Antibody Fv substitutions against Staphylococcus aureus Sle1

The target was the peptidase C51 domain of Staphylococcus aureus N-acetylmuramoyl-L-alanine amidase Sle1: ASATTTNRGYNTPVFSHQNLYTWGQCTYHVFNRRAEIGKGISTYWWNANNWDNAAAADGYTIDNRPTVGSIAQTDVGYYGHVMFVERVNNDGSILVSEMNYSAAPGILTYRTVPAYQVNNYRYIH

The starting Fv, numbered sequentially along each chain, was: VH: EVQLVQSGAEVKKPGSSVKVSCKASGYNVILLEAHWVRQAPGQGLEWIGEIDDKNGKTKYNQKFKDRATLTVDKSTSTAYMELSSLRSEDTAVYYCARIVPRRGEPPSTVWGQGTLVTVSS VL: DIQMTQSPSSVSASVGDRVTITCKASQSIGDLLAWYQQKPGKSPKLLIYKIYGRASGVPSRFSDSGSGTDFTLTISSLQPEDFATYFCQQWYGGTWTFGGGTKVEIK

A model of the two together, with the target as the first chain:
Amino acid sequence: ASATTTNRGYNTPVFSHQNLYTWGQCTYHVFNRRAEIGKGISTYWWNANNWDNAAAADGYTIDNRPTVGSIAQTDVGYYGHVMFVERVNNDGSILVSEMNYSAAPGILTYRTVPAYQVNNYRYIH
Amino acid sequence: EVQLVQSGAEVKKPGSSVKVSCKASGYNVILLEAHWVRQAPGQGLEWIGEIDDKNGKTKYNQKFKDRATLTVDKSTSTAYMELSSLRSEDTAVYYCARIVPRRGEPPSTVWGQGTLVTVSS
Amino acid sequence: DIQMTQSPSSVSASVGDRVTITCKASQSIGDLLAWYQQKPGKSPKLLIYKIYGRASGVPSRFSDSGSGTDFTLTISSLQPEDFATYFCQQWYGGTWTFGGGTKVEIK
Repeated sequence: ASATTTNRGYNTPVFSHQNLYTWGQCTYHVFNRRAEIGKGISTYWWNANNWDNAAAADGYTIDNRPTVGSIAQTDVGYYGHVMFVERVNNDGSILVSEMNYSAAPGILTYRTVPAYQVNNYRYIH
Repeated sequence: EVQLVQSGAEVKKPGSSVKVSCKASGYNVILLEAHWVRQAPGQGLEWIGEIDDKNGKTKYNQKFKDRATLTVDKSTSTAYMELSSLRSEDTAVYYCARIVPRRGEPPSTVWGQGTLVTVSS
Repeated sequence: DIQMTQSPSSVSASVGDRVTITCKASQSIGDLLAWYQQKPGKSPKLLIYKIYGRASGVPSRFSDSGSGTDFTLTISSLQPEDFATYFCQQWYGGTWTFGGGTKVEIK
């Protein structure tokens, strides 16, 4: 495992793993997107609804406050869902990117999460 | 090393219920999924269901959905499986199993020692 | 419901033999398959997650192959401690289904 990296008071371990998440799933997208910003995550976090606990076991900071580049995670749905936070807007809403939400697996889509729903998610930093 | 310790063997009459406990050992143990599986004498393994101890969300094998109830007590790190309306064919060893994360490594599946439930009149 | 068909149901073998066990899924499960070993009176023990490889401490004589619907566990040189029952297990979709088991017995 790579050394733990702290960014703005967050514990953000960095891993350099091969992406073993199922192609086209929400987990697959978020893994790649984190790697693209130099904050690669573990490939071993199981299903999306496990990511907050699995990340905590790896030493990540998890809370309900979004930051750009963080992972928004929910247990809603059969497997849960994860999204990458692309932007945090001045009105408190966030822009997320995801796969396997409103479109078929492998198709990247973007959506705005309104401010009143932002605190419904856990954020893995 | 995470260990799962289950409650002791039970002898039950048909029509009654049984509740089996599964306690995870250790401080600051983070676990992913809690599963319940049974094995009748001389038979294979049969999945009963899963509970997410973070939020209590359950998934059940359709065969058991009307008789099995999975719960957790987060304060004691204990998962429970209750099976109602017992019949002789419910005689089996009942296992809990957990997906256990490992820092930077593949997770493991850890099993409890099993709990024998005997249903007889 | 995803069914796992495991064969053979038993095999009689000697120490040093190569043993091959197969599992077939009723639909594609990608690589979401695990192999377990169970000795009499004991709980199952994880051997391999297909997508991740051998579990920690599992000897290299245990290997697997396959993807999608057809999967194989191989024991390259059977040891005395390997006489046990082996199960495959799918975990696609968050449900678990096990193969019927393969009992590996001493010849």

Every structure, gain, loss and tie described here was computed, not measured.

The light-chain Tyr49Glu mutant was predicted to bind more loosely than the starting design, which remained the baseline. The framework tyrosine had rested against target Trp46, whereas glutamate made no lasting contact. A charged side chain was probably a poor replacement for a ring beside the indole.

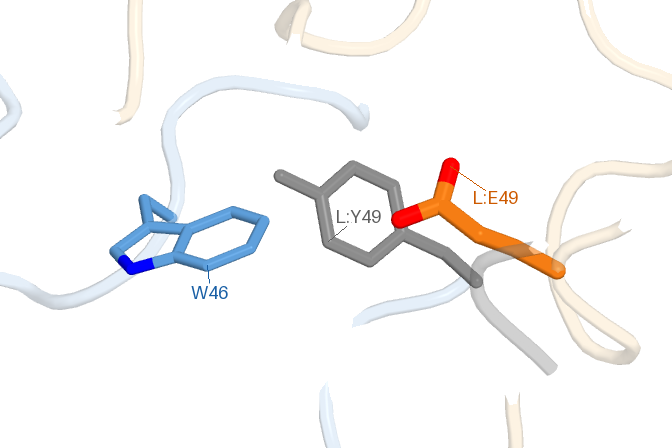
Light-chain Tyr49Glu beside target Trp46, with the old side chain gray, the new one orange and the target blue. The close-ups each come from a single predicted structure, whose polar contacts are dashed; the discussion ignores those that don't recur across predictions.

The mutant combining heavy-chain Asn55Tyr and Gly104Arg with light-chain Gly93Met had a far looser predicted hold than the baseline. The original residues had hydrogen-bonded to target Asp75, Asp58 and Tyr79, respectively. Larger replacements may have crowded these sites, but the complex could not be modelled reliably.

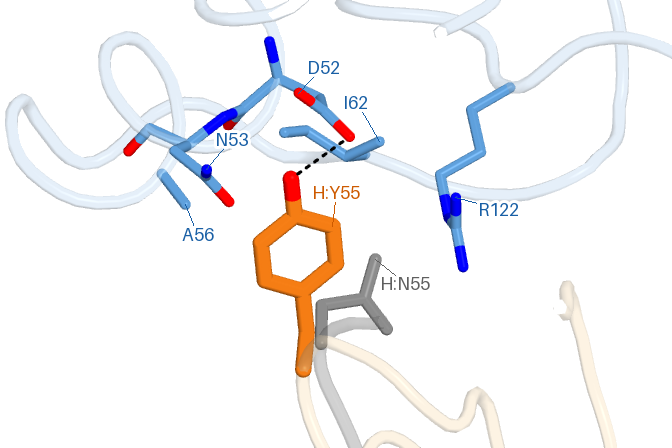
Heavy-chain Asn55Tyr near target Asp52, Asn53 and Arg122, with the old binder overlaid on the new pose.

With heavy-chain Glu105Lys and light-chain Leu32Gln and Gly93Arg installed, the Fv was expected to be an inferior binder. The glutamine reached target Tyr21 and Thr22, the arginine exchanged a backbone bond to target Tyr79 for packing against Trp46, and the lysine found no stable partner. The Fv sat differently, so these were not simple additions to the old interface.

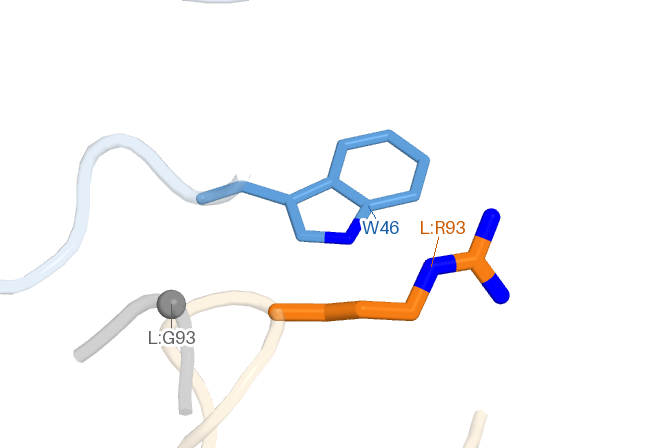
Light-chain Gly93Arg near target Trp46, with the old binder overlaid on the new pose.

The heavy-chain Asp52Gln mutant was predicted to bind slightly more tightly and became the baseline. In CDR-H2, aspartate had sat near the likewise negative target Asp75. Glutamine hydrogen-bonded to target Asn49 and the Tyr78 backbone, and also packed against Tyr78. Its neutrality and longer reach plausibly both helped.

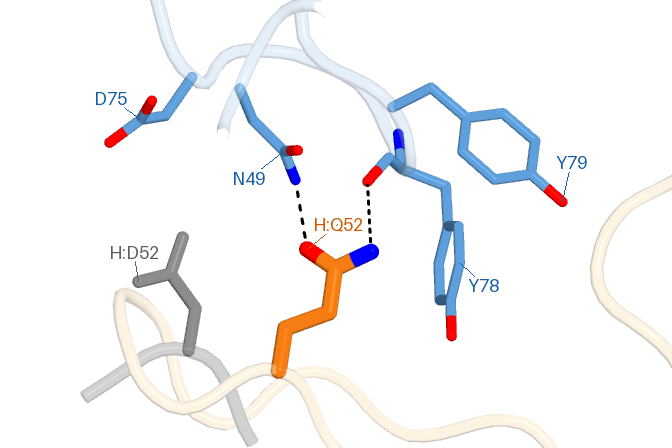
Heavy-chain Asp52Gln with target Asn49, Asp75, Tyr78 and Tyr79.

Heavy-chain Ile99Leu and Glu105Lys with light-chain Ile51Pro left the modelled hold about as firm as the baseline's and were not kept. Like their predecessors, leucine lay against target Trp46, lysine grazed Tyr44 and proline met Leu20.

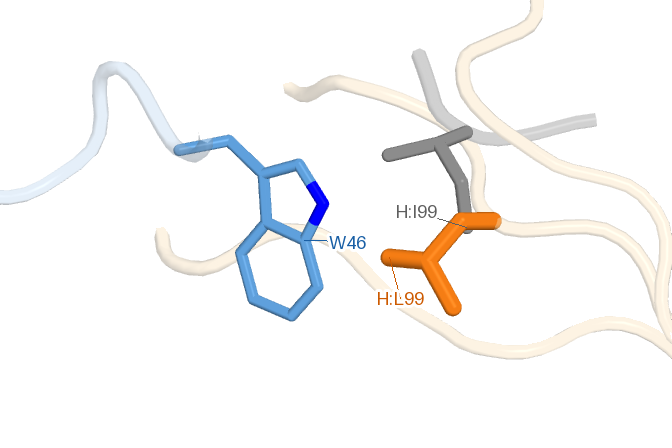
Heavy-chain Ile99Leu beside target Trp46.

With light-chain Leu32Lys, Ile51Pro and Gly93Glu, the Fv was computed to be a slightly superior binder and became the baseline. Lysine gave CDR-L1 a contact with target Thr22, proline stayed against Leu20, and glutamate lost glycine's backbone bond to Tyr79. Heavy-chain Asn55 gained bonds to the target backbone at Gly77 and Tyr78, while heavy-chain Gln52 lost its hydrogen bonds. No single substitution could be credited.

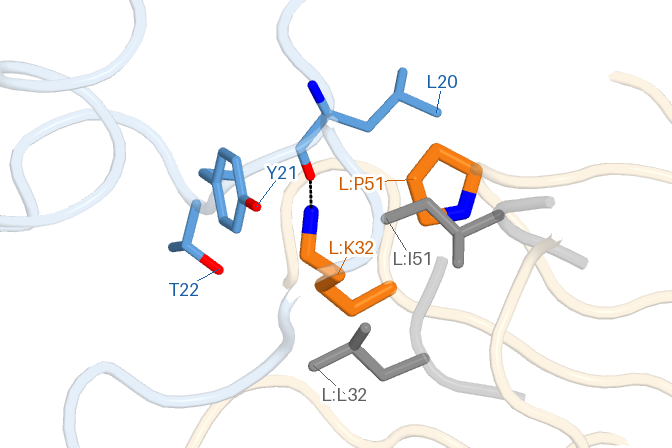
Light-chain Leu32Lys and Ile51Pro with target Leu20, Tyr21 and Thr22.

The mutant carrying heavy-chain Gln52Asn and Ile99Thr with light-chain Pro51Arg was predicted to bind more loosely. Arginine added hydrogen bonds to target Leu20 and Thr22, but asparagine lost glutamine's packing against Tyr78 and Tyr79. Threonine still met target Trp46, although heavy-chain Glu33 and light-chain Tyr49 no longer packed there. The lost aromatic packing may have outweighed the new bonds.

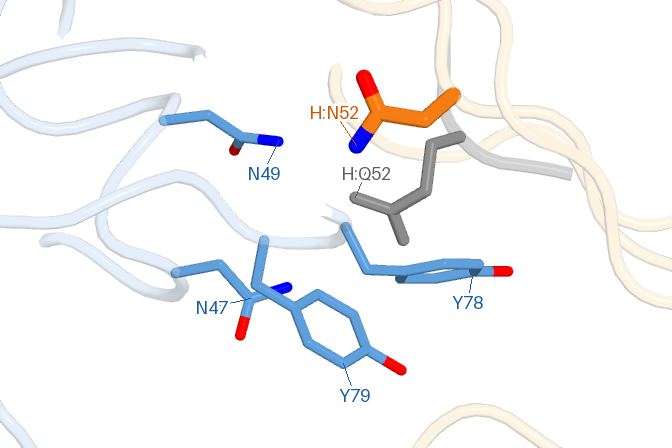
Heavy-chain Gln52Asn with target Asn47, Asn49, Tyr78 and Tyr79.

Judged against the baseline, heavy-chain Gln52Asn alone gave a looser predicted hold. Asparagine hydrogen-bonded to target Asn49 and the Tyr78 backbone but gave up packing against Tyr78 and Tyr79. Heavy-chain Glu33 again lost its packing with target Trp46. Since asparagine and glutamine share an amide, the extra methylene appeared to matter.

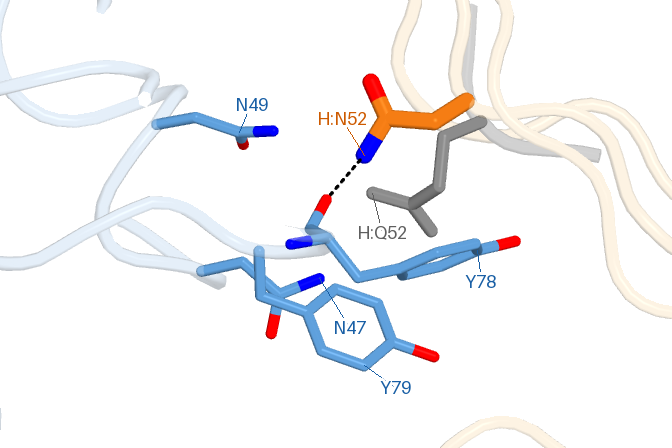
Heavy-chain Gln52Asn among target Asn47, Asn49, Tyr78 and Tyr79.

With heavy-chain Thr109Ile, the Fv was expected to be an equivalent binder, and the baseline stood. Neither residue at this CDR-H3 position made lasting contact with the target, so the added hydrophobic surface apparently had nothing to engage.

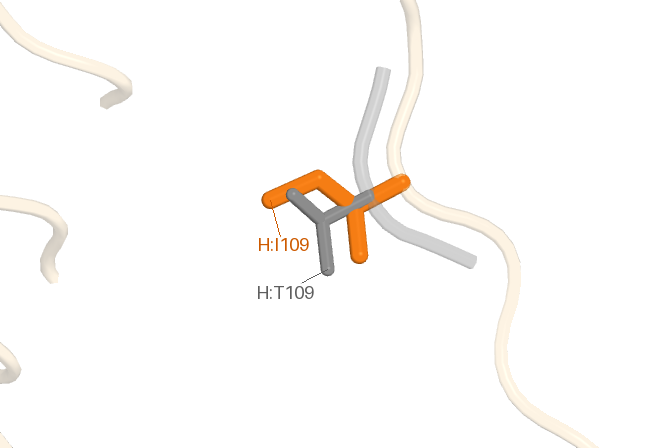
Heavy-chain Thr109Ile, with no target residue near enough to draw.

The mutant with heavy-chain Leu32Pro and Glu105Lys and light-chain Lys32Glu was predicted to bind more tightly and became the baseline. Proline kept leucine's contacts with target Trp46 and Asn50, the new lysine only grazed Tyr44, and the new glutamate turned packing against Thr22 into a hydrogen bond. Heavy-chain Gln52 also regained its bond to target Asn49. A stiffer CDR-H1 or a good acceptor for the threonine hydroxyl could have helped, but the effects were not separated.

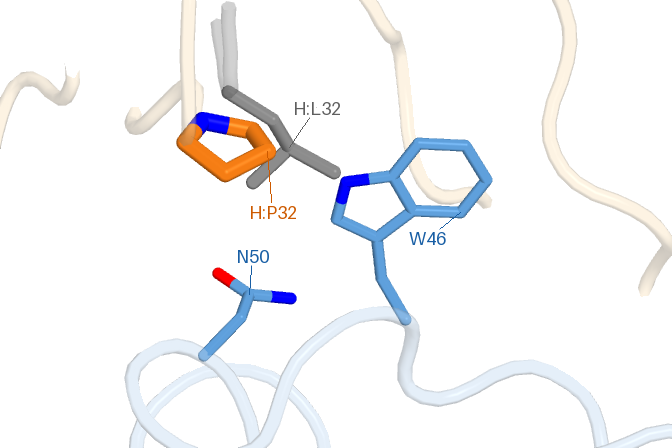
Heavy-chain Leu32Pro with target Trp46 and Asn50.

Heavy-chain Gln52Ile and Lys59Phe with light-chain Tyr49Leu loosened the computed hold. Isoleucine still packed against target Tyr78 and Tyr79 but could not replace the bond to Asn49. Phenylalanine kept target Tyr78 but lost lysine's packing and hydrogen bond with Tyr79, and leucine lost contact with Trp46. The target's tyrosine loop seemed to need polar partners as well as packing.

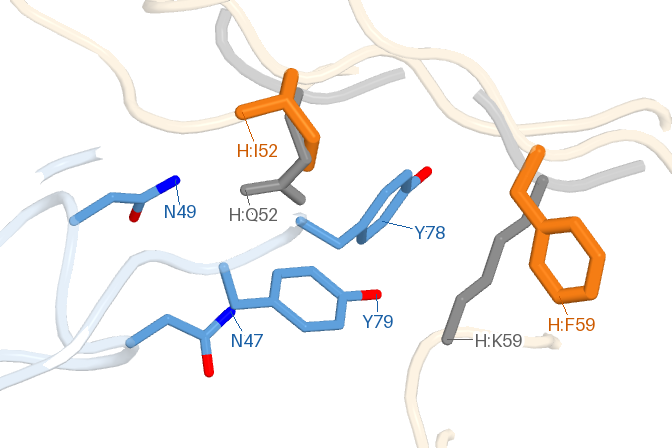
Heavy-chain Gln52Ile and Lys59Phe with target Asn49, Tyr78 and Tyr79.

With heavy-chain Gln52Asn installed on this baseline, the Fv was predicted to be a far inferior binder. Asparagine again bonded to target Asn49 and the Tyr78 backbone without packing against the tyrosines. Heavy-chain Ile30, Pro32 and Glu33 also lost packing against target Asn53, Asn50 and Trp46, respectively, suggesting that the disturbance spread to CDR-H1.

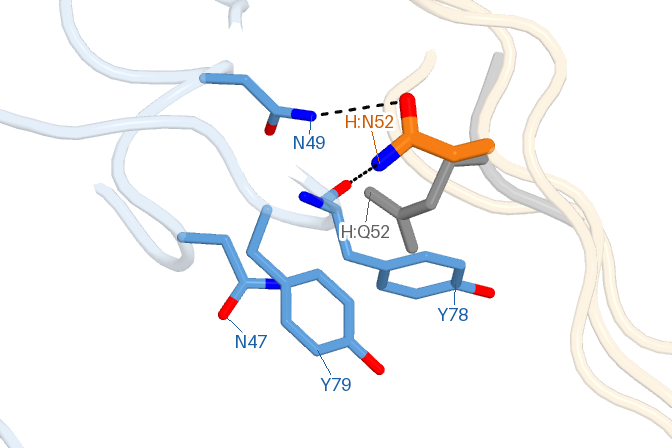
Heavy-chain Gln52Asn beside target Asn47, Asn49, Tyr78 and Tyr79.

The heavy-chain Ile30Val, Glu50Trp and Lys54Met mutant was modelled to bind far more loosely. Methionine lost lysine's salt bridges to target Asp52 and Asp75, and tryptophan lost glutamate's hydrogen bonds to Tyr78 and Tyr79. Valine met target Asn53 through a backbone bond instead of packing. Removing the charged partners was a likely cause, though neither was tested alone.

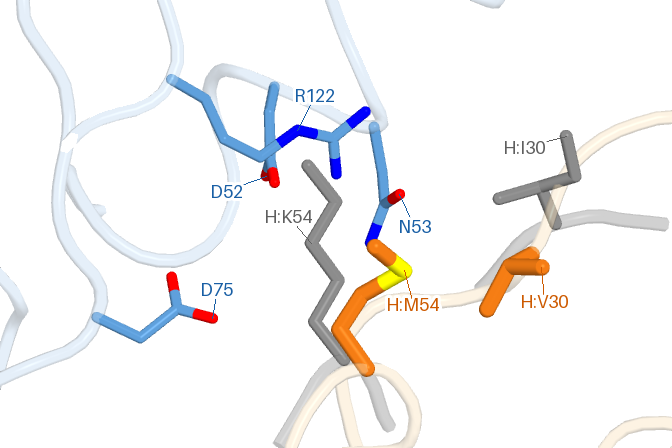
Heavy-chain Lys54Met and Ile30Val near target Asp52, Asn53, Asp75 and Arg122, with the old binder overlaid on the new pose.

Against the baseline, heavy-chain Ile99Tyr with light-chain Glu32Gln and Trp91Phe gave a looser predicted hold. Tyrosine kept contact with target Trp46, but phenylalanine, smaller than tryptophan, lost it. Glutamine only brushed target Thr22, where glutamate had hydrogen-bonded.

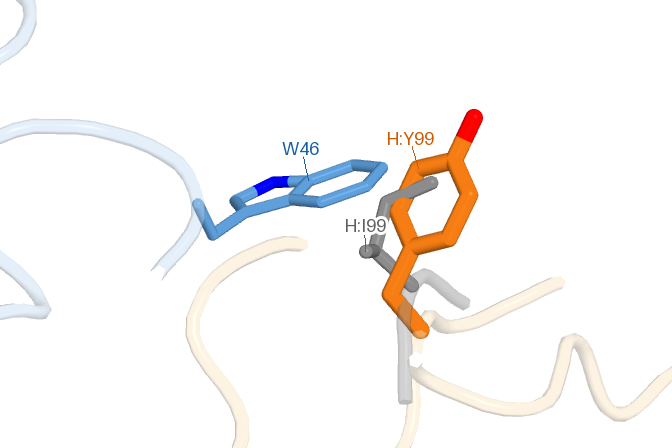
Heavy-chain Ile99Tyr beside target Trp46.

With heavy-chain Ile99Tyr alone, the Fv was expected to be a far inferior binder. Tyrosine still lay against target Trp46 and added a bond to the Tyr44 backbone. However, heavy-chain Pro32 and Glu33 stopped packing against target Trp46, and the glutamate lost its bond to Asn47. The bulky ring probably displaced its neighbours, though the contacts did not explain why the preceding mutant fared less badly.

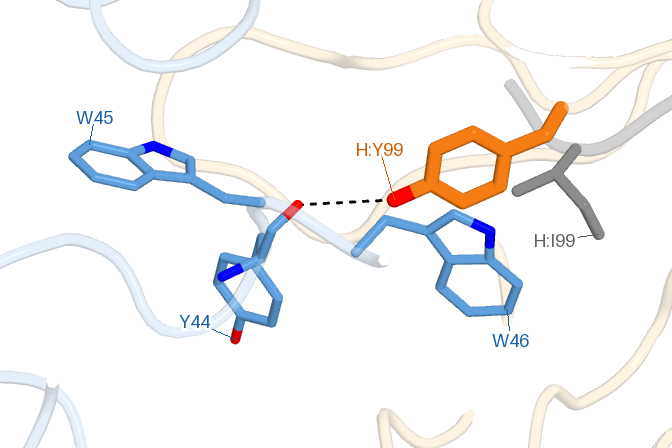
Heavy-chain Ile99Tyr with target Tyr44, Trp45 and Trp46.

The heavy-chain Pro106Ile mutant was predicted to bind much like the baseline and was not kept. Both residues rested against target Tyr44, suggesting that this contact needed nonpolar surface more than proline's ring.

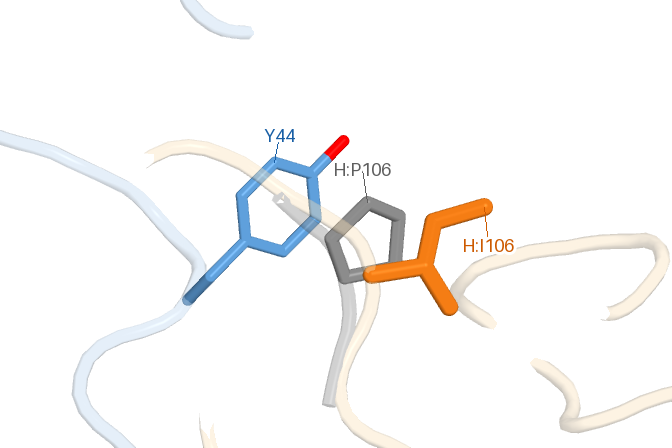
Heavy-chain Pro106Ile beside target Tyr44.

Heavy-chain Ile99Glu and Pro101Thr with light-chain Pro51Ile made the computed hold neither appreciably firmer nor looser, and the baseline stood. Glutamate preserved packing against target Trp46, as isoleucine did against Leu20. Threonine packed against target Trp46 and hydrogen-bonded to Asn50, which proline had only grazed. Hydrogen bonds lost from heavy-chain Asn55 and Lys59 to the target's tyrosine loop may have offset these gains.

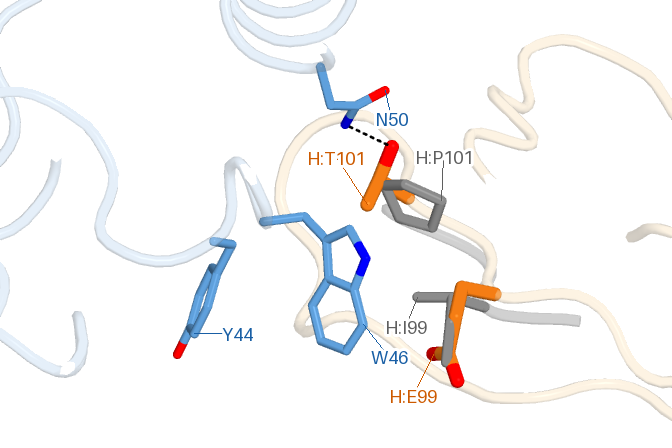
Heavy-chain Pro101Thr and Ile99Glu with target Tyr44, Trp46 and Asn50.

With heavy-chain Pro32Phe, Ile99Tyr and Lys105Arg, the Fv was predicted to be a far inferior binder. Proline and isoleucine had both lain against target Trp46, while lysine had merely brushed Tyr44. The larger rings may have overfilled the space around the indole, but no dependable binding arrangement emerged to confirm this.

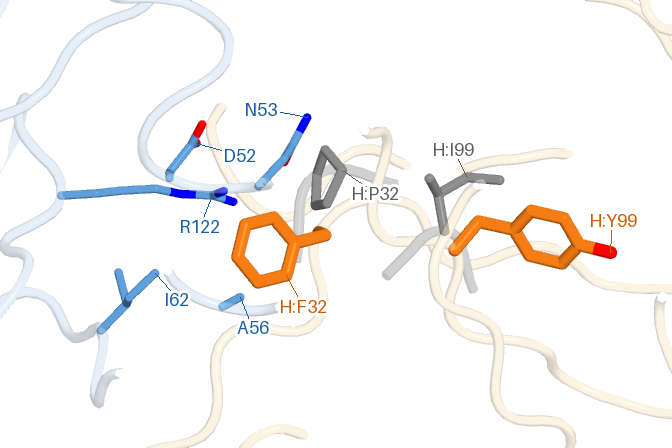
Heavy-chain Pro32Phe and Ile99Tyr with target Asp52, Asn53 and Ala56, with the old binder overlaid on the new pose.

The mutant combining heavy-chain Ile99Thr with light-chain Pro51Ile and Trp91Glu was computed to bind more loosely. Threonine and isoleucine preserved contacts with target Trp46 and Leu20, but glutamate scarcely reached Trp46, where tryptophan had packed. Light-chain Tyr49 also left target Trp46, and light-chain Glu32 lost its bond to target Thr22. Reduced aromatic cover of the indole was a plausible cause.

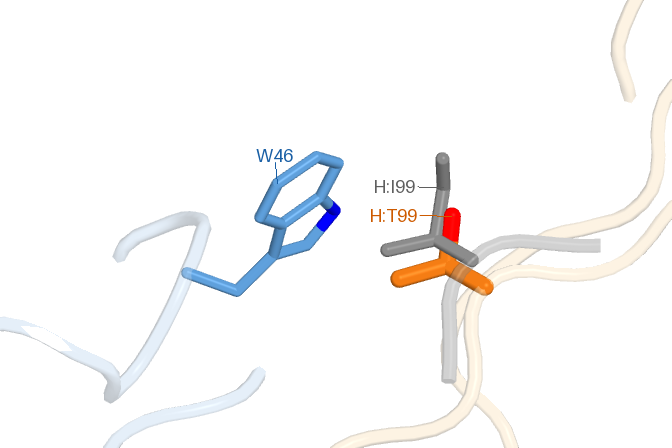
Heavy-chain Ile99Thr beside target Trp46.

The best design overall carried heavy-chain Leu32Pro, Asp52Gln and Glu105Lys with light-chain Leu32Glu, Ile51Pro and Gly93Glu. Its interface was modelled with confidence, and it was predicted to bind far better than the starting Fv.

Its sequence was: VH: EVQLVQSGAEVKKPGSSVKVSCKASGYNVILPEAHWVRQAPGQGLEWIGEIQDKNGKTKYNQKFKDRATLTVDKSTSTAYMELSSLRSEDTAVYYCARIVPRRGKPPSTVWGQGTLVTVSS VL: DIQMTQSPSSVSASVGDRVTITCKASQSIGDELAWYQQKPGKSPKLLIYKPYGRASGVPSRFSDSGSGTDFTLTISSLQPEDFATYFCQQWYEGTWTFGGGTKVEIK

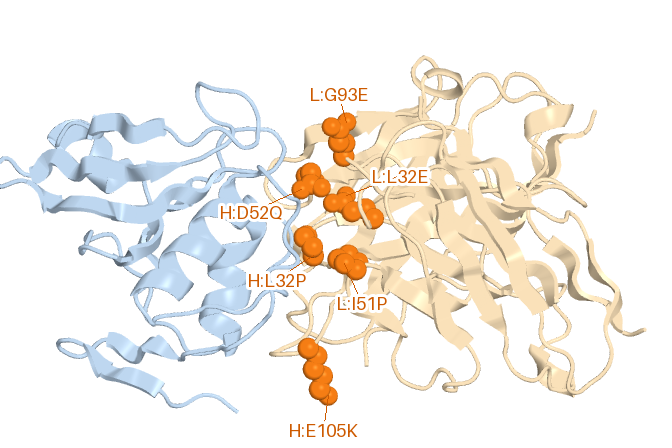
The final complex, with the target pale blue, the binder pale orange and side chains that differ from the start as orange spheres.

The predictions favored a binder that enclosed target Trp46 without crowding it. That meant aromatic rings at light-chain Tyr49, Tyr52 and Trp91, hydrogen bonds from heavy-chain Glu33, and nonaromatic side chains such as proline and isoleucine at heavy-chain positions 32 and 99. Nearby, proline or isoleucine served at heavy-chain position 106 against target Tyr44 and at light-chain position 51 against target Leu20. Light-chain Glu32 supplied an acceptor for target Thr22, although its own benefit was never isolated.

Around target Tyr78 and Tyr79, the predictions favored side chains that could both pack and hydrogen-bond: heavy-chain Glu50, Lys59 and, most clearly, Gln52. Heavy-chain Lys54 provided a positive charge for target Asp52 and Asp75. Single substitutions argued against aspartate or asparagine at heavy-chain position 52, tyrosine at heavy-chain position 99 and glutamate at light-chain position 49. Combined substitutions also cautioned against shrinking light-chain Trp91 or stripping the charges from heavy-chain Glu50 and Lys54. Added hydrogen bonds generally did not rescue predicted binding when packing against the target's aromatic residues was lost.